Designing a minibinder against the quinol monooxygenase YgiN

An exposed valine at the end of a helix marked this site on the bacterial quinol monooxygenase YgiN. Around it lay a mix of nonpolar and charged helical surface, with a proline-containing loop and a strand nearby.

Target sequence: MSDDVRLVVLISTLPGRGREQIEAFERLAPLVRAEEGCLQYDLHAVSDDPDGFVLIEHWATRAALAAHDVSPHMVEADAANKAFRAGPVQVLELSGTPVA

Starting binder, 77 residues: DLEELGRLVRLARTAEPTPAQRREFRRLARRFVRAVRREPGNPLYRLLLDYLADNADDKGEMGELFRRARREVEARQ

Co-folded model of the target and the binder:
């Protein structure tokens, strides 16, 4: 049975601060991708929206996701990100298997 | 339990939580504070408590709960 978790995270920055999101991600991503169970950790800019982003996450197990969420590097990044984000993020947890 | 801690942190930073998610957040927050009070020297709990006190539910009841718990732990040092 698959125990993996797939997330889509919708991120908005304050007007004109999208570059800070990119820079913060560039520093964070190597640490996250080295975590046990990280299968995917990718940030996409939304077309025609310099302040909009989508983060794609894939974790091998729910335990791996939990360890990620409480890791010092993630907790520190979440705290620092408040400076340039427009508010809390939206998190969509996807069903395990794609519909088609 | 690590999955509950991860869930609490994820809920703390989620926009527009549903009523069910808000109830879950309050339940997990109270359980976490009890755990912190039982093990005030636990480094993971201190890391998470500092984060939650500064960043979660800042105008609400749970934010106040986290900040009160942090003050209690600091006073014991």

All structures were computed, and every effect on binding was inferred from a model's assessment of the interface, not measured. Each mutant made one replacement in the working design, the best binder up to that point, and was compared with it.

Mutant 1. Arg10 to Tyr, in the binder's first helix, scored far below the starting design. The arginine had formed salt bridges with the target's Glu57 and Asp69 and lain against Asp69 and Val91. With tyrosine, the complex could not be modelled reliably. A neutral ring probably could not stand in for a long, positive side chain reaching two carboxylates.

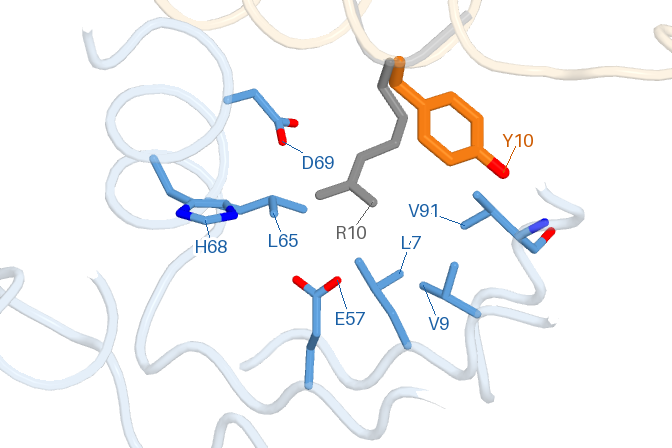
Arg10 (gray) to Tyr (orange), laid onto the earlier pose, with target residues including Glu57, Asp69 and Val91 in blue. Each close-up shows one of several predicted models, with close polar atoms joined by dashes; the text goes by what most predictions agree on, which may be fewer bonds.

Mutant 2. Leu44 to Ile, in the third helix, ranked lower. Leucine had rested on the target's Val70, whereas the mutant gave no dependable binding pose. The two side chains are equal in size and similarly hydrophobic, so shape was the likely issue: isoleucine branches closer to the backbone.

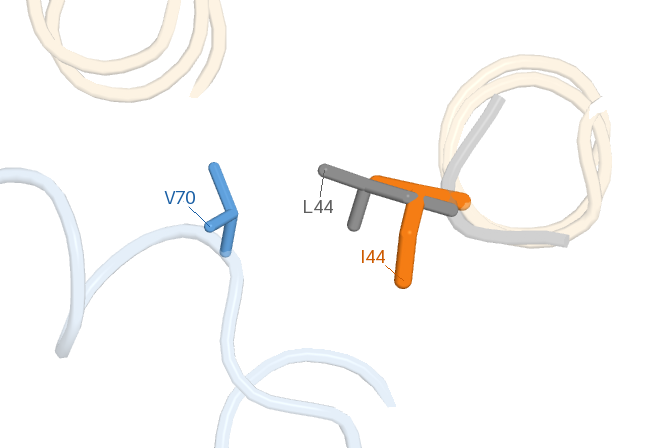
Leu44 to Ile beside the target's Val70.

Mutant 3. Arg13 to Asp, in the first helix, scored above the working design and was kept. Arginine had paired with the target's Asp69 and Asp78. Aspartate gave up both salt bridges and made one with the target's Lys82, while the backbone hydrogen bond to Val89 remained. The new pairing may have helped, but it also put a negative charge near Asp78, so the contacts did not fully explain the gain.

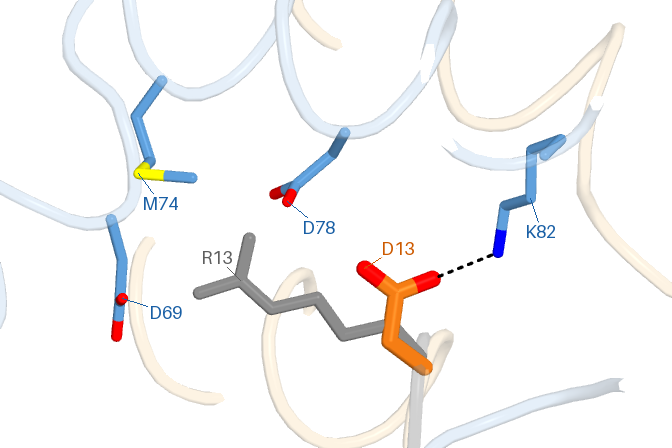
Arg13 to Asp among the target's Asp69, Met74, Asp78 and Lys82.

Mutant 4. With Leu47 to Arg, in the third helix, the design was expected to be a stronger binder, and it became the working design. Leucine had covered the target's Pro72 and Val75. Arginine preserved both contacts and added a hydrogen bond to the backbone of Val70. Its long stem apparently did the leucine's job while its tip reached a carbonyl at the end of the target helix.

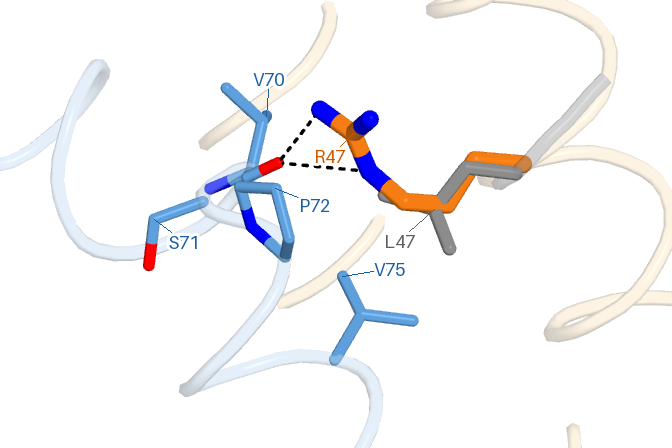
Leu47 to Arg near the target's Val70, Pro72 and Val75.

Mutant 5. Gly6 to Ala, in the first helix, ranked much lower. Glycine had only grazed the target's Ala66, Asp69 and Val70, and the added methyl group pressed on Ala66 and Asp69. Three other contacts disappeared: binder Leu2 with Ala66, the Arg10 salt bridge to Glu57, and the Asp13 backbone bond to Val89. This suggested that even a methyl could shift the helix out of place.

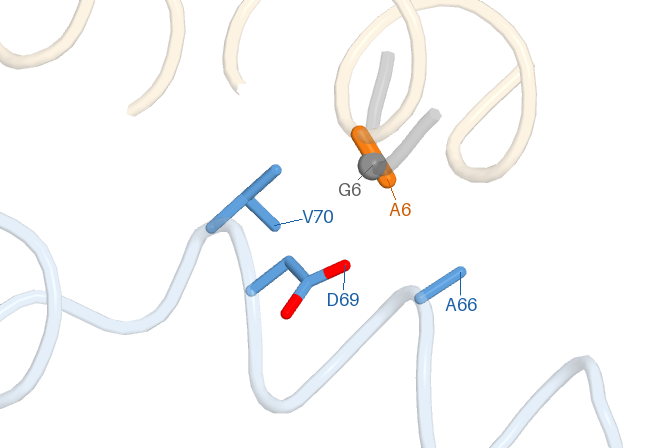
Gly6 to Ala facing the target's Ala66, Asp69 and Val70.

Mutant 6. Leu44 to Met scored far below the working design. In place of leucine's contact with the target's Val70, the prediction offered no trustworthy arrangement of the two chains. Methionine is hydrophobic too, but longer and more flexible, and perhaps made a poorer seat for the valine.

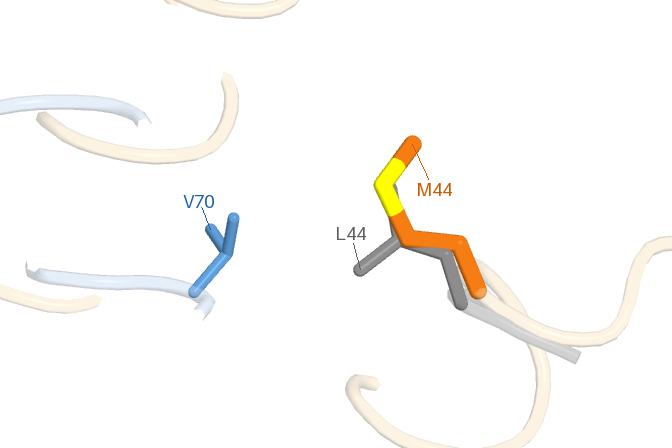
Leu44 to Met next to the target's Val70.

Mutant 7. Ala15 to Leu, in the loop after the first helix, ranked about level and was not adopted. Alanine had touched the target's Pro88 and shared a backbone hydrogen bond with Val89. Leucine kept both and also leaned on Val89. Elsewhere, binder Arg10 gained contact with Asp69, and Asp13 was no longer close to Asp78. These favorable-looking changes brought no net benefit.

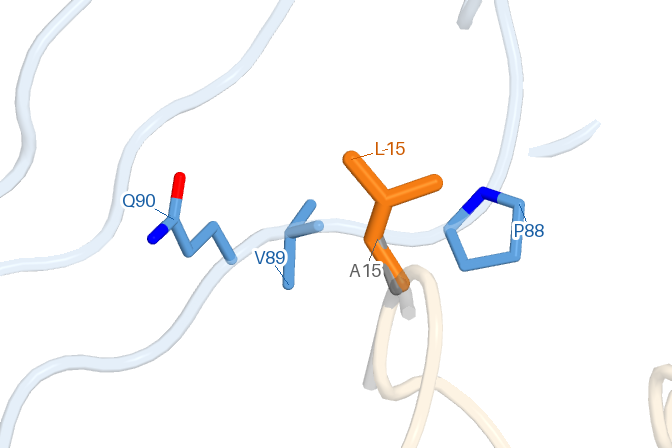
Ala15 to Leu alongside the target's Pro88, Val89 and Gln90.

Mutant 8. A weaker binder was expected from Asn55 to Phe, in the third helix. Asparagine had lain against the target's Lys82. The ring touched both Lys82 and Ala79, and binder Arg10 gained contact with Val91. The extra contacts did not account for the decline, though a bulky nonpolar group may have suited this partly charged spot poorly.

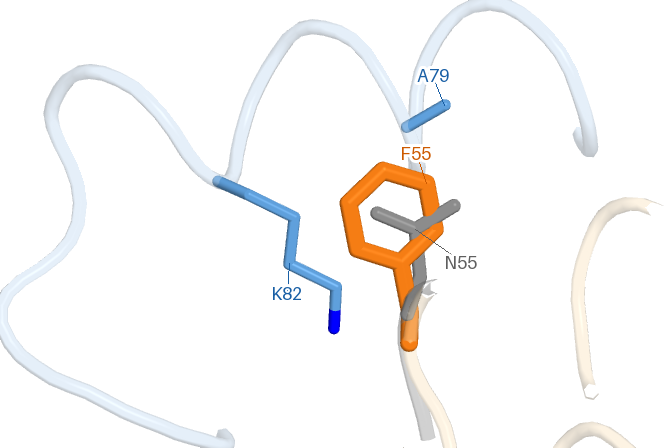
Asn55 to Phe by the target's Ala79 and Lys82.

Mutant 9. Asn55 to Ser scored about the same as the working design, which stayed unchanged. The shorter serine scarcely reached the target's Lys82, so asparagine's side-chain contact there seemed to contribute little.

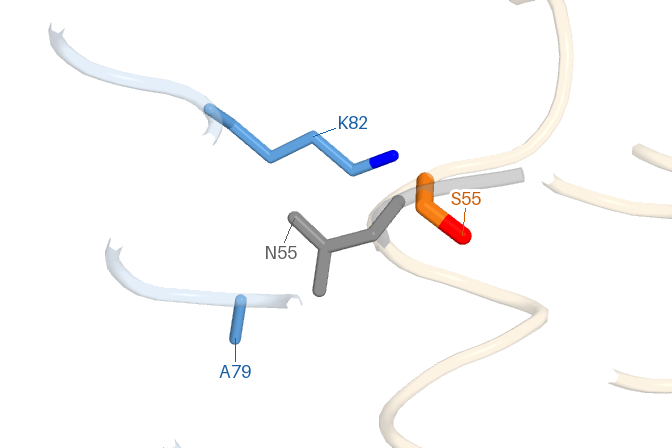
Asn55 to Ser opposite the target's Ala79 and Lys82.

Mutant 10. Ala15 to Val ranked far lower. Valine retained alanine's contact with the target's Pro88 and the backbone bond to Val89, and added packing against Val89 and Gln90. Nothing in those contacts explained the drop. Since the larger leucine had been tolerated, branching next to the backbone was a more plausible cause than size.

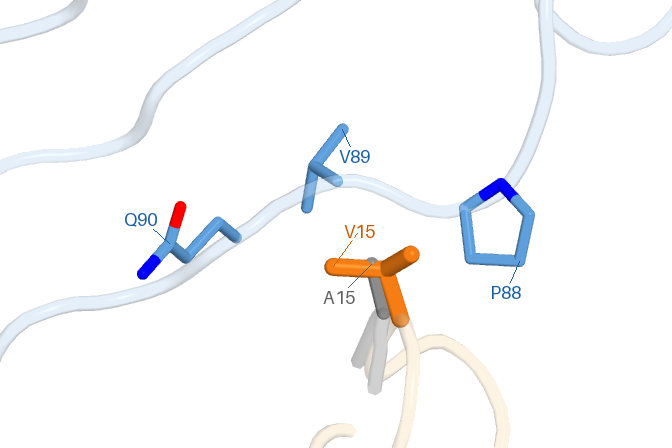
Ala15 to Val against the target's Pro88, Val89 and Gln90.

Mutant 11. Leu44 to Gln was expected to be a much weaker binder, and its placement on the target was uncertain. A polar amide would be a poor substitute for leucine against the target's Val70. Together with isoleucine and methionine, it implied that this position depended on leucine's shape as well as its nonpolar character.

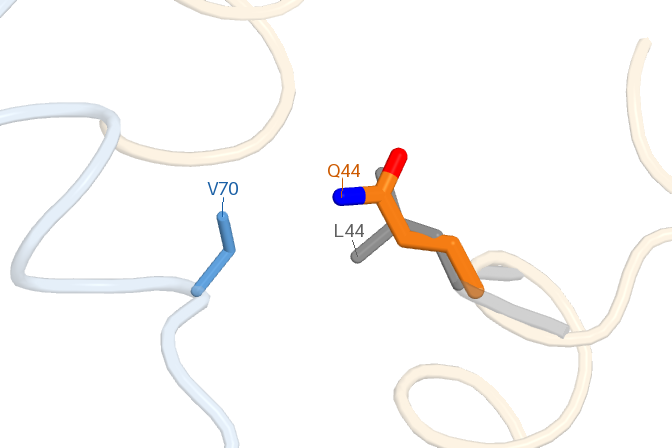
Leu44 to Gln near the target's Val70.

Mutant 12. Asp13 to Val scored well below the working design and yielded no reliable pose. Aspartate had supplied a salt bridge to the target's Lys82 and a backbone bond to Val89. Both arginine and aspartate had found charged partners from this position, which valine could not do, and its branching may also have disturbed the backbone pairing.

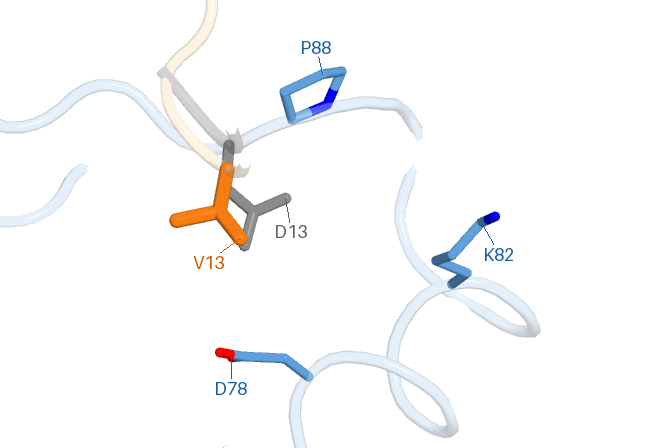
Asp13 to Val with the target's Asp78, Lys82 and Pro88.

Mutant 13. Leu2 to Arg, at the start of the first helix, ranked far lower. Leucine had covered the target's Ala66 and Ala67, but the mutant could not be placed with confidence. Two alanine side chains offer nothing to balance a charge, which probably made arginine a poor match.

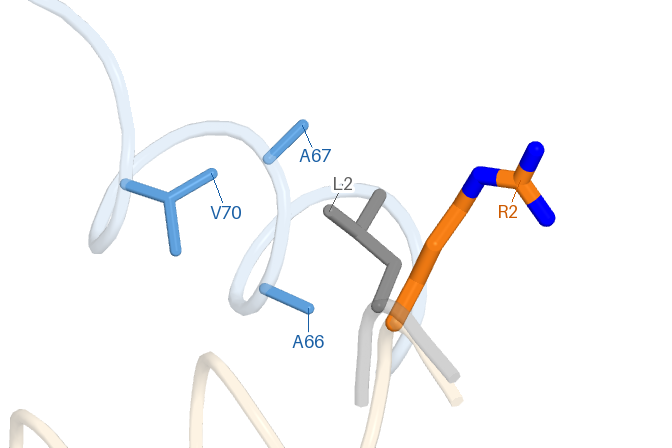
Leu2 to Arg, laid onto the earlier pose, near the target's Ala66, Ala67 and Val70.

Mutant 14. Arg47 to Glu left a design expected to be a far weaker binder. Of arginine's contacts with the target, only Pro72 remained, while the Val75 packing and the hydrogen bond to the Val70 backbone were lost. A carboxylate cannot donate that bond, and it seemed to cover the nonpolar patch less well than leucine or arginine.

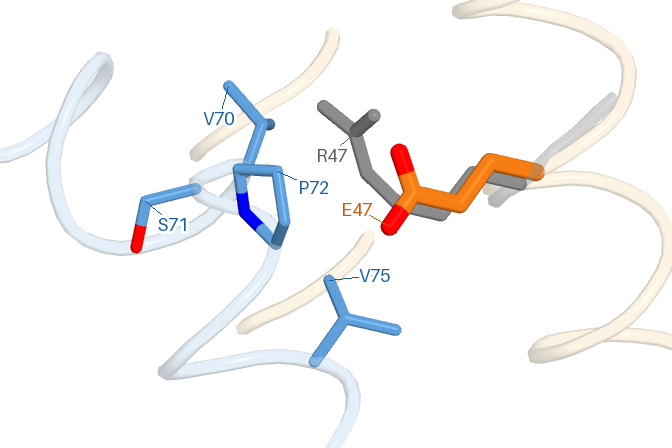
Arg47 to Glu beside the target's Val70, Pro72 and Val75.

Mutant 15. Arg47 to Lys also scored far below the working design, with no convincing model of the complex. Positive charge alone was evidently insufficient. Lysine lacks arginine's broad, flat tip and may have been unable to cover the target's Pro72 and Val75 while bonding to the Val70 backbone.

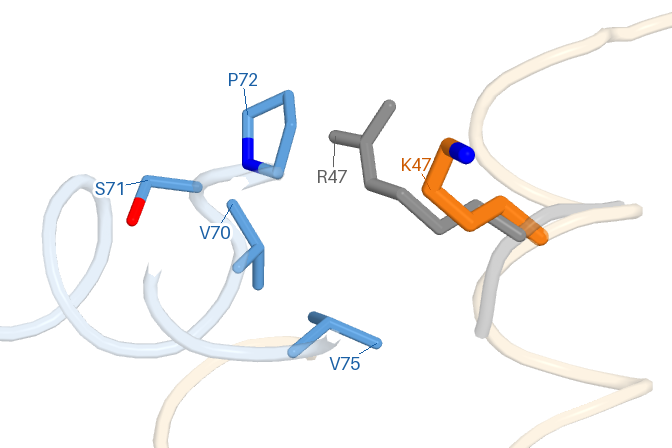
Arg47 to Lys around the target's Val70, Pro72 and Val75.

Mutant 16. Asp57 to Tyr, in the binder loop after the third helix, ranked higher and was carried forward. Aspartate had touched only the target's Pro88. Tyrosine spread across Lys82, Gly87 and Pro88 and hydrogen-bonded to the Gly87 backbone, while binder Tyr51 gained a hydrogen bond to Lys82. A ring with a polar tip plausibly suited the proline, the lysine stem and the exposed backbone together.

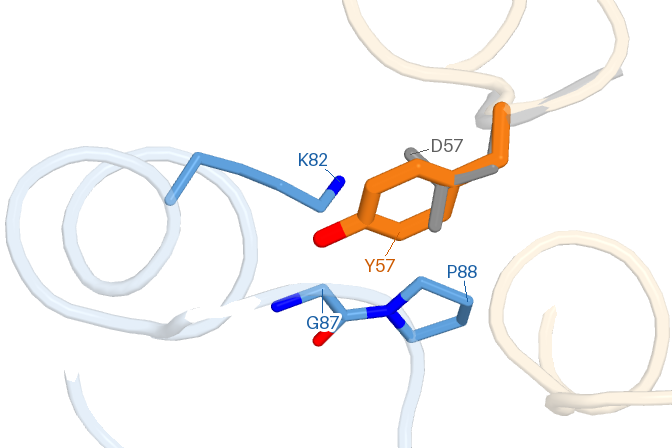
Asp57 to Tyr at the target's Lys82, Gly87 and Pro88.

Mutant 17. Gly6 to Ala, repeated with Tyr57 now in the binder, scored below the working design, though by less than before. Alanine again pressed on the target's Ala66 and Asp69 where glycine had only brushed the surface. No other contacts were lost this time, but a tight fit remained the likely explanation.

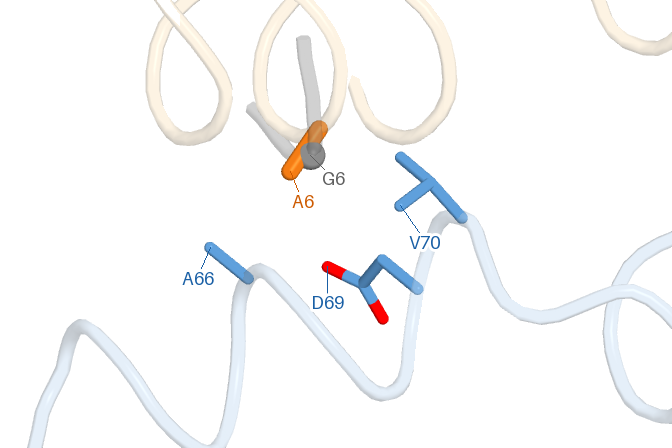
Gly6 to Ala in the Tyr57 design, with the target's Ala66, Asp69 and Val70.

The best design overall was mutant 16, which combined Arg13 to Asp, Leu47 to Arg and Asp57 to Tyr. It ranked far higher than the start, and its interface was predicted with confidence.

Final sequence: DLEELGRLVRLADTAEPTPAQRREFRRLARRFVRAVRREPGNPLYRRLLDYLADNAYDKGEMGELFRRARREVEARQ

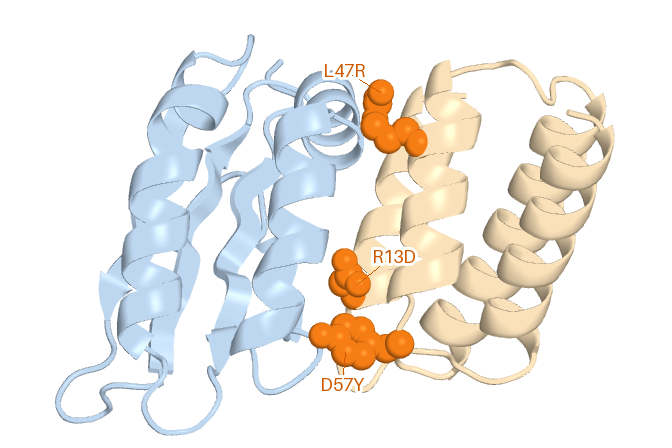
The final complex, with the target in pale blue, the binder in pale orange and the side chains changed from the start as orange spheres.

The predictions favored close nonpolar packing around the target's Ala66, Ala67 and Val70, with leucine at binder positions 2 and 44 and glycine leaving room at 6. Binder Leu48 on Val70 and Tyr51 across Val75, Asp78 and Ala79 extended that surface, though neither was varied. They also favored Arg10 for the target's Glu57 and Asp69, Asp13 for Lys82, and backbone pairing with Val89 from binder positions 13 and 15. Arg47 and Tyr57 each combined packing with a hydrogen bond to the target's backbone.

There was some latitude at binder position 15 (alanine or leucine) and 55 (asparagine or serine). The predictions argued against valine at 13 or 15, arginine at 2, tyrosine at 10, phenylalanine at 55, glutamate or lysine at 47, added bulk at 6, and even close relatives of leucine at 44.